Designing a minibinder for a CdiI immunity protein

How do you hold on to a surface that is partly greasy and partly charged? Our target, a CdiI immunity protein domain-containing protein from Sphingomonadales, sets a nonpolar patch beside a run of acidic side chains. A binder has to cover the first while replacing the water around the second with suitable partners.

Target sequence: MGMSRKLRKEAEDRWPNLKNFLECYLHQDWPVDDGTLENAVDRAVVETPLSALKSVASEWWQWNSSAGSAPDPRRQINDGLGVNVHFQTPFDARQFMNLVYDKLIVAIRKDEKGWKP

Starting binder, 86 residues: ENIIFFFHKAAFERMEARRADIIAGNPDLRAAFLEVKRDFEEYERRYGGSGADSAALKALIHSFNELRDALHEELMRRQARRRRRR

In silico complex, binder last:
Amino acid sequence: MGMSRKLRKEAEDRWPNLKNFLECYLHQDWPVDDGTLENAVDRAVVETPLSALKSVASEWWQWNSSAGSAPDPRRQINDGLGVNVHFQTPFDARQFMNLVYDKLIVAIRKDEKGWKP
Amino acid sequence: ENIIFFFHKAAFERMEARRADIIAGNPDLRAAFLEVKRDFEEYERRYGGSGADSAALKALIHSFNELRDALHEELMRRQARRRRRR
């Protein structure tokens, strides 16, 4: 089994809600559809109901504490989570995932103050 | 699994809206689009109230992703043609 297929299978097994949330909004057409990465993530958050956002945020934390803690998480994000974004550096990839978490938490806490994954 | 279906249904509806001109202008893509639309409607009819079928959902996602890729290729062809005409 190739590395990309292994990473995809792991993400499907361990973080299915996070993977599908990101993959559906950060597919290859997001630059045409949304213009900027922030706009694509904003739309994903706005369109997702609260219970689903909580599931995604909980899996974000699980991912971040495991696969996401690697020195270079870019393949985990691109191949595993299906994110079609070119990350120049590992730092850029971490900043992207941090942007995702921050937007999730802000949205959840609008309705449930103090919520933590 | 209901959450995963929701993500893909939302993505499909957005693709429908965003690619309407391509879909209308290409009979093969329109036929493929209508097939996937029917598949989403059938999945929702069968499983929307009682739970999910993992194999059926994976098949639906596969069909949707194939359509998405085909629409992406046509979008790229149209962008390339516009650059040549300028």

Every structure and binding change here comes from a computational model judging predicted interfaces, and nothing is measured. Each trial mutates the working design, our best binder so far, which reaches the target mainly through its first and third helices.

1. When you put in leucine in place of Phe7, lysine in place of Arg18 and glutamine in place of Arg19, predicted affinity falls sharply. In the working design, Phe7 covers target Asn20, Phe21, Cys24 and Thr48, Arg18 hydrogen-bonds to the backbone of target Asp33, and Arg19 forms salt bridges with target Asp29 and Asp33. The variant cannot be placed reliably; losing both a ring and a charge may be why.

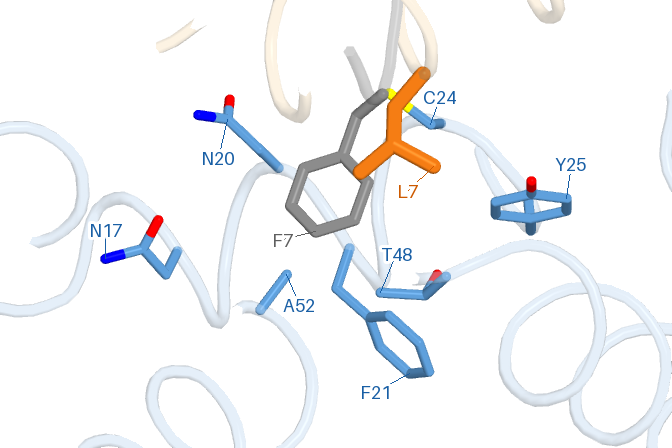
Leucine in place of binder Phe7 near target Phe21 and Cys24, with the old side chain gray, the new one orange and target residues blue. Here and below, any dashes link polar atoms that lie close in one sampled model; the text counts only contacts that most of the models share.

2. Leucine in place of Ile4, with histidine in place of Arg19, is flagged as a large predicted loss. Ile4 normally rests against target Asn20, but now no dependable pose emerges. Histidine, shorter and mostly neutral, is probably a poor substitute beside the target's aspartates.

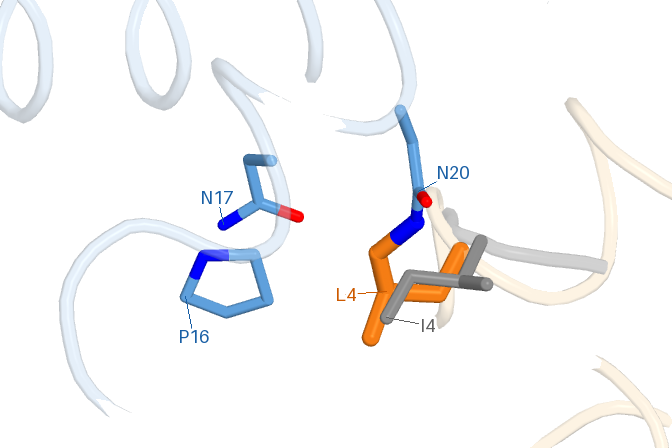
Leucine in place of binder Ile4, near target Pro16 and Asn20.

3. Histidine in place of Arg18 and leucine in place of Arg68, compared with the working design, produce much looser predicted binding. The arginines reach target Asp33 and His27 respectively, and the shorter replacements may fall short, though the modelled complex is too uncertain to say.

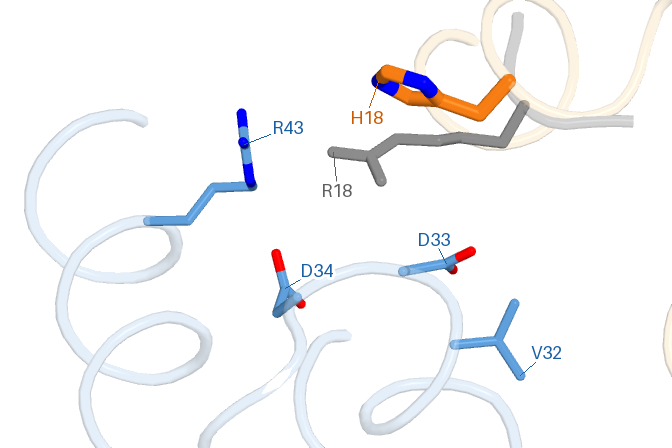
Histidine in place of binder Arg18, near target Asp33 and Arg43.

4. With valine in place of Ala10 and methionine in place of Arg19, predicted affinity falls. Valine, like alanine, only grazes target Tyr25, and also brushes target Glu47. Uncharged methionine gives up the salt bridges, a likely cost, and binder Arg18 loses its hydrogen bond to the target backbone.

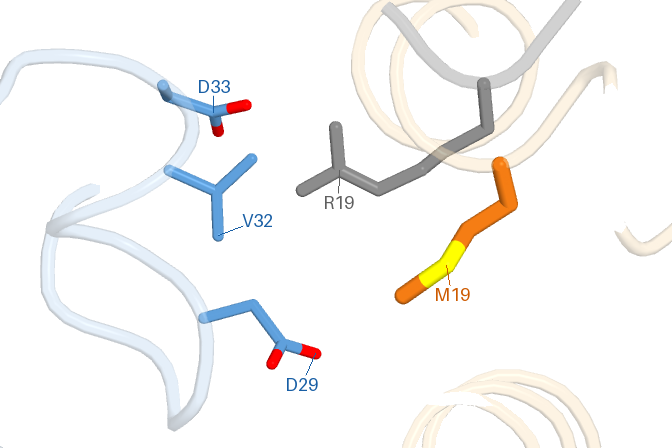
Methionine in place of binder Arg19, near target Asp29 and Asp33.

5. The forecast for alanine in place of Phe6 and lysine in place of Arg19 is a large affinity loss. The ring that lies against target Pro49 is gone, and the binder finds no convincing position. Lysine keeps the charge but lacks arginine's forked tip; either mutation could be responsible.

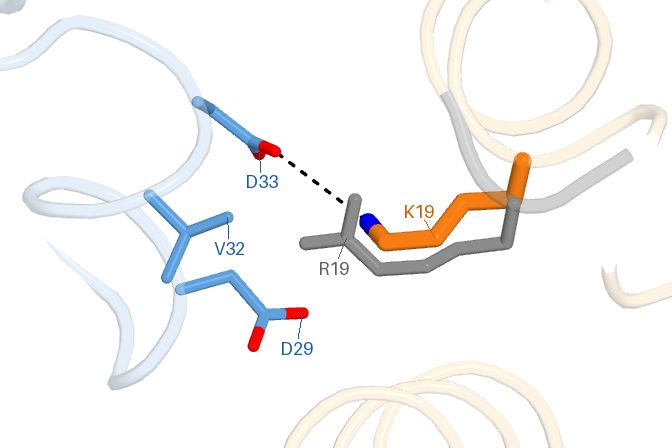
Lysine in place of binder Arg19, near target Asp29 and Asp33.

6. Isoleucine in place of Arg68 and phenylalanine in place of Leu75 give much weaker predicted binding. The original third-helix residues lean on target His27 and Val32 respectively. Branched isoleucine and bulky phenylalanine may fit badly, but we have no trustworthy structure to check.

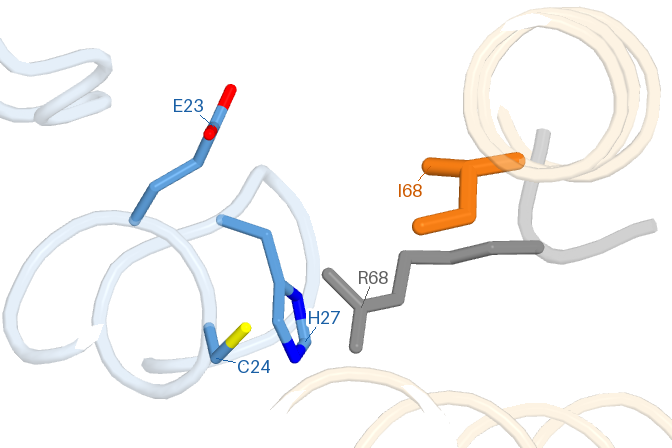
Isoleucine in place of binder Arg68, near target Glu23 and His27.

7. Put asparagine in place of both Ile4 and Arg68, and isoleucine in place of His72, and predicted affinity drops steeply. His72 sits against target Gln28 and hydrogen-bonds to target Asp29, which isoleucine's side chain cannot do. With the contacts to target Asn20 and His27 also disturbed and the pose unresolved, we cannot apportion the loss.

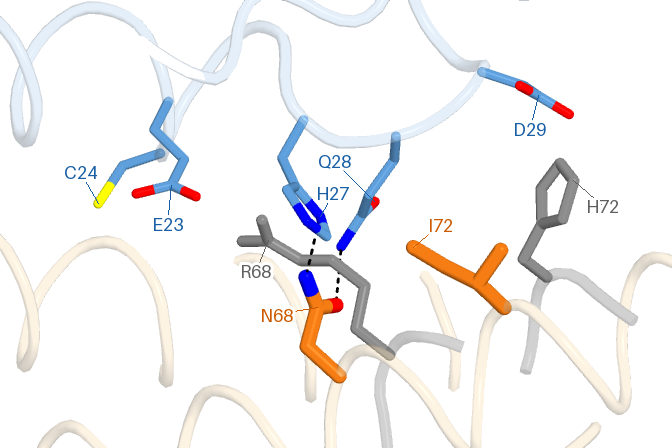
Isoleucine in place of binder His72 and asparagine in place of Arg68, near target His27, Gln28 and Asp29.

8. Tyrosine in place of Arg14, phenylalanine in place of Arg19 and methionine in place of Leu75 register as a large predicted loss. Arg14 pairs with target Asp34, so, together with Arg19, much of the charge facing the acidic stretch disappears. That plausibly explains why no clear complex forms in the model.

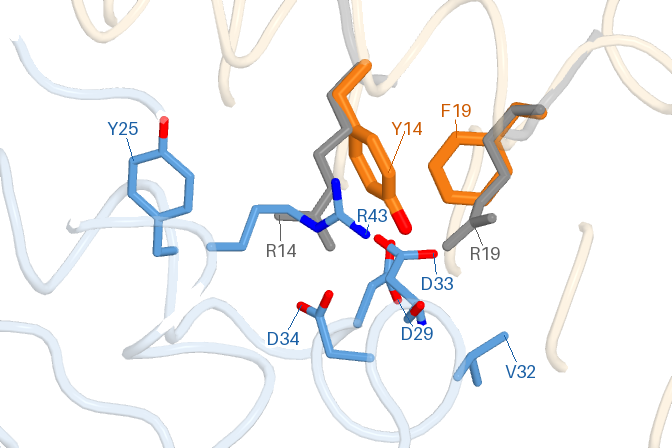
Tyrosine in place of binder Arg14 and phenylalanine in place of Arg19, near target Asp29, Asp33 and Asp34.

9. Methionine in place of Ile3, serine in place of Ala11 and arginine in place of Glu13 produce tighter predicted binding. Methionine keeps the contact with target Ala52, and position 13 has no lasting partner before or after. Serine stays against target Cys24 and adds a hydrogen bond to its backbone, a plausible but unisolated source of the gain. All three carry forward.

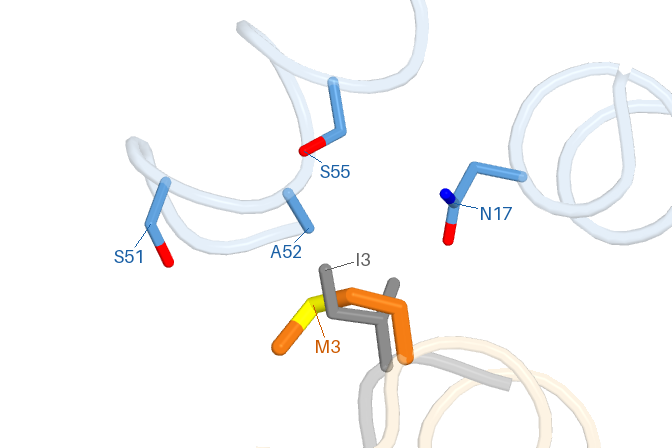
Methionine in place of binder Ile3, near target Ala52 and Ser55.

10. When you put glycine in place of Met3 and histidine in place of Leu75, predicted affinity falls a long way. Glycine hardly reaches target Ala52, and histidine leaves target Val32, suggesting that both spots need covering. Binder Arg18 and Arg19 also lose their polar bonds to target Asp33.

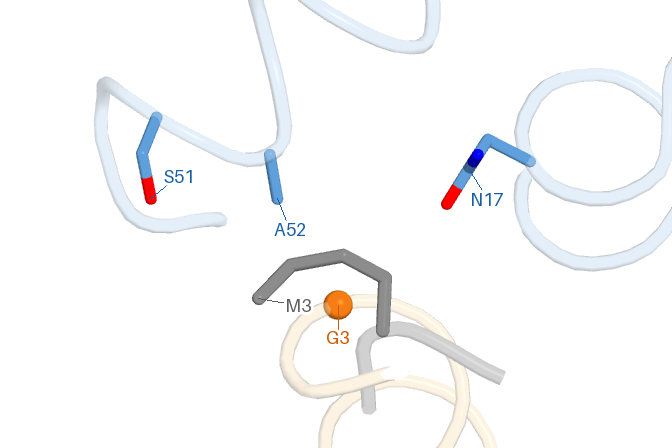
Glycine in place of binder Met3, near target Ser51 and Ala52.

11. For histidine in place of Lys58 and tyrosine in place of Leu75, the prediction is a large loss. Lys58 only skims target Glu12, so suspicion falls on exchanging leucine for a large ring beside target Val32. Without a reliable pose, that remains an inference.

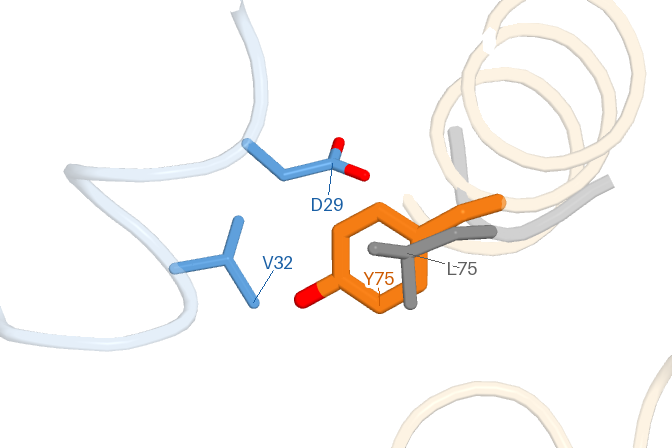
Tyrosine in place of binder Leu75, near target Asp29 and Val32.

12. Lysine in place of Arg18 and glutamate in place of Asp69 yield tighter predicted binding. Lysine keeps the hydrogen bond to the backbone of target Asp33 and is no longer close to target Arg43, perhaps easing repulsion between like charges. Glutamate preserves aspartate's hydrogen bond to target Gln28, and binder His72 gains one there too. Both mutations join the working design, which suggests lysine was not the problem in trial 1.

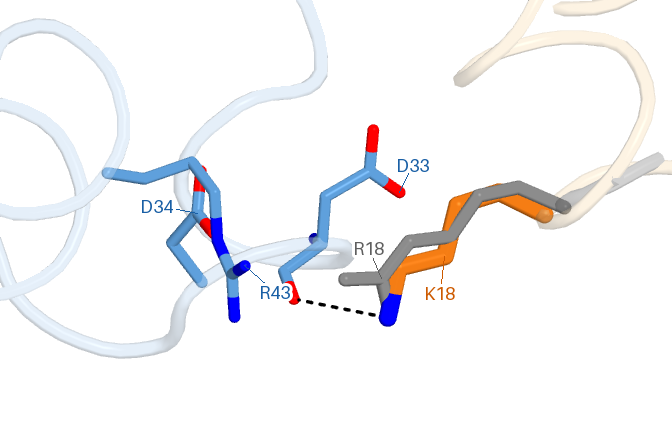
Lysine in place of binder Arg18, near target Asp33 and Arg43.

13. With histidine in place of Met3 and leucine in place of Gln79, predicted affinity rises. Histidine, in the loop before the first helix, keeps target Ala52, adds contact with target Ser51 and hydrogen-bonds to target Ser55, while its backbone bonds to target Asn17. A polar ring seems to suit this rim. Leucine, like glutamine, merely brushes target Val32. We keep both.

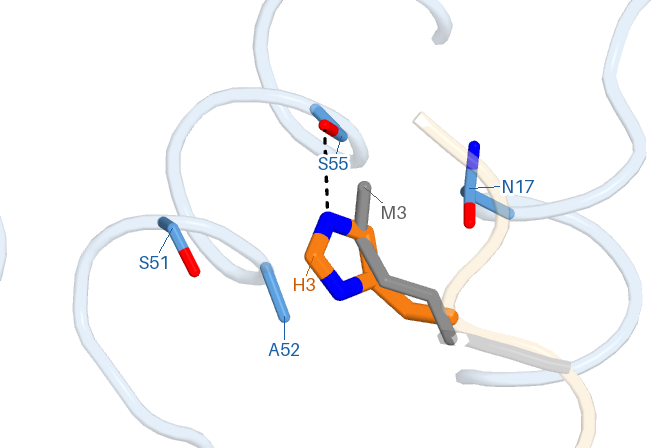
Histidine in place of binder Met3, near target Asn17, Ser51, Ala52 and Ser55.

14. Histidine in place of Phe6 and methionine in place of Arg68 are flagged for a large predicted drop in affinity. The more polar ring leaves target Thr48 and Pro49, and methionine abandons target His27. Binder Phe7 and Ser11 also lose interactions with target Cys24, as though the first helix has shifted.

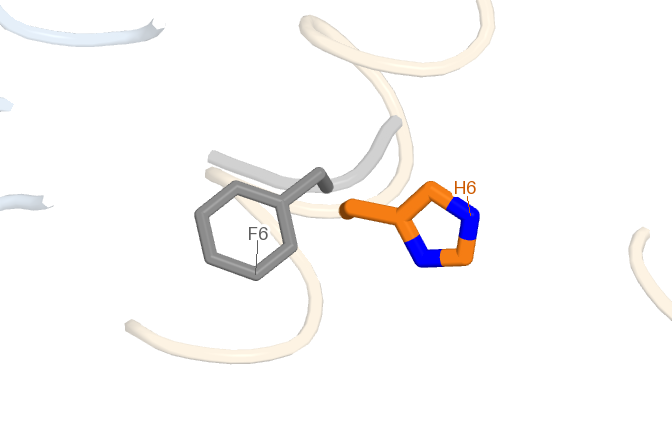
Histidine in place of binder Phe6.

15. Tyrosine in place of Phe6, serine in place of Phe7 and leucine in place of Arg68 produce far looser predicted binding. Phe7 by now spans a patch including target Phe21, Cys24 and Val56, which little serine could hardly fill. The model cannot settle on a pose, and the other mutations may contribute.

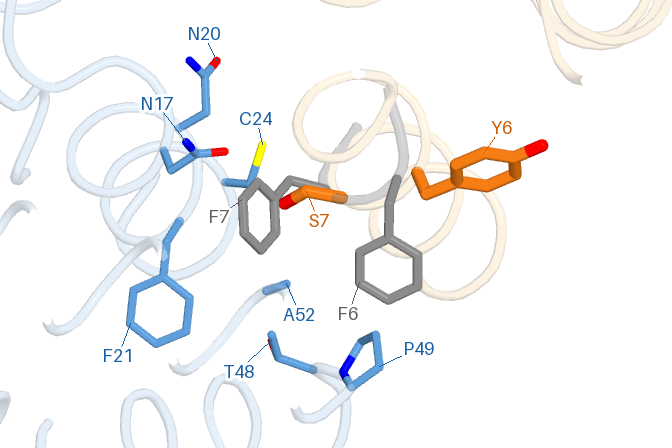
Serine in place of binder Phe7 and tyrosine in place of Phe6, near target Phe21, Cys24 and Pro49.

16. Put glutamate in place of Ile4 and phenylalanine in place of Arg19, and predicted affinity falls sharply. Glutamate retains target Asn20 but loses nonpolar target Pro16. Phenylalanine only grazes target Asp29, with no salt bridges. Each side chain seems chemically mismatched to its surroundings.

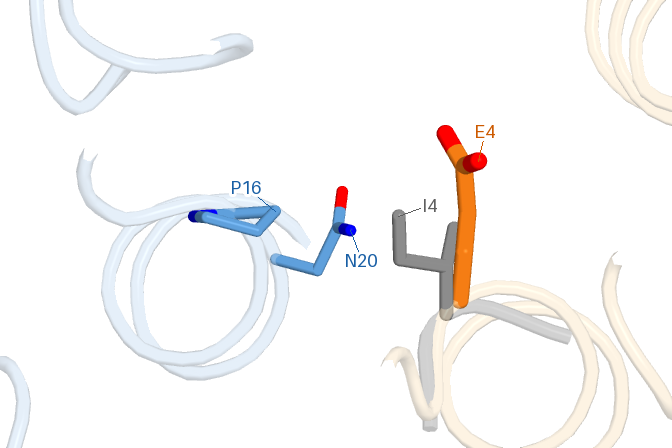
Glutamate in place of binder Ile4, near target Pro16 and Asn20.

17. The forecast for phenylalanine in place of Ile4 and alanine in place of Glu69 is lower affinity. The ring keeps target Pro16 and Asn20 and adds target Asn17, while alanine forfeits the hydrogen bond to target Gln28. The extra contact apparently does not make up for that bond.

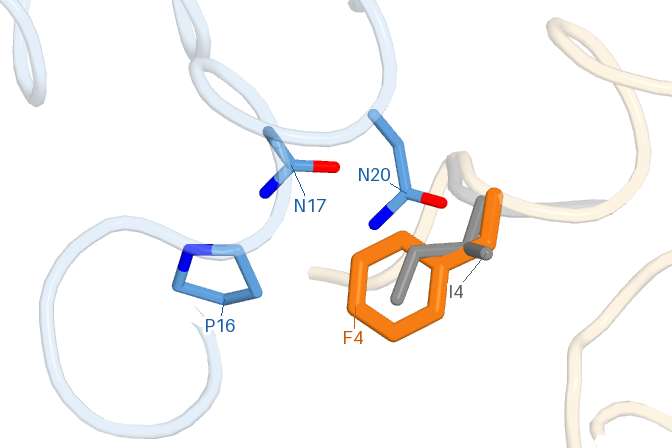
Phenylalanine in place of binder Ile4, near target Pro16, Asn17 and Asn20.

18. Leucine in place of His3 and tyrosine in place of Ser11 give about equivalent predicted binding. Leucine touches target Asn17 and Ala52 but loses histidine's hydrogen bonds. Tyrosine trades the bond to the backbone of target Cys24 for one to target His27. Gains and losses may cancel, and the working design stands.

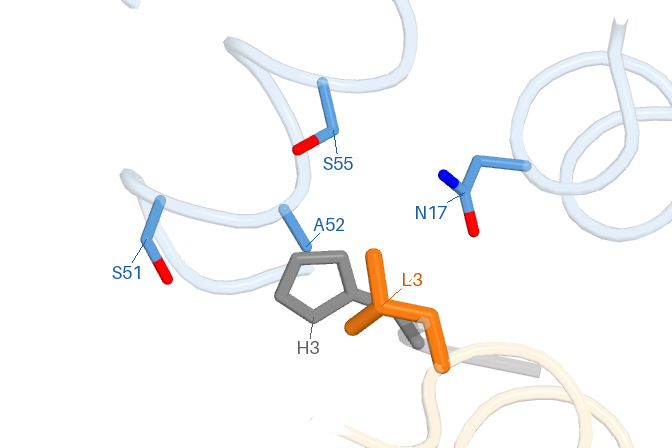
Leucine in place of binder His3, near target Asn17, Ala52 and Ser55.

The best design overall comes from trial 13 and is predicted to bind far better than the start, with a confidently modelled interface. It carries His3, Ser11, Arg13, Lys18, Glu69 and Leu79.

Final binder: ENHIFFFHKASFRRMEAKRADIIAGNPDLRAAFLEVKRDFEEYERRYGGSGADSAALKALIHSFNELREALHEELMRRLARRRRRR

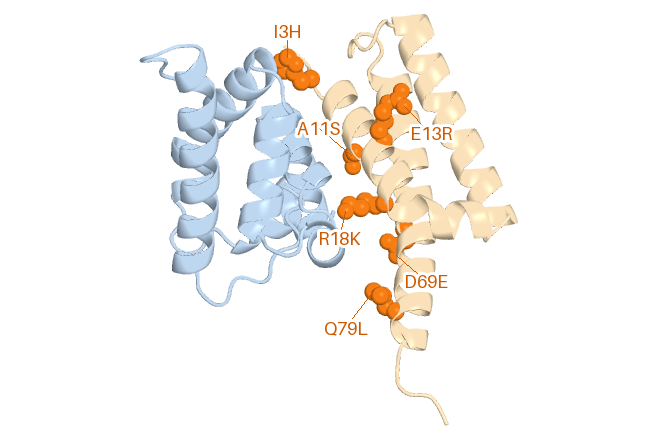
The final complex, with the target pale blue, the binder pale orange and side chains that differ from the start as orange spheres.

So what does this target want? Mutations always came in groups, so individual preferences are inferred. The predictions favor nonpolar cover from binder Ile4, Phe6 and Phe7 over target Pro16, Pro49 and the patch around Phe21 and Cys24, with binder Leu75 on target Val32. Facing the target's Asp29, Asp33 and Asp34, they favor binder Arg14, Lys18 and Arg19, and beside target His27, binder Arg68. Around the edges, they favor hydrogen-bonding side chains: binder His3, Ser11, Glu69 and His72, with some latitude at positions 3 and 11. They argue against shrinking the phenylalanines, stripping position 3 to glycine, putting a ring at 75, or replacing Arg19 or Arg68, since every variant that did so is predicted to bind more weakly.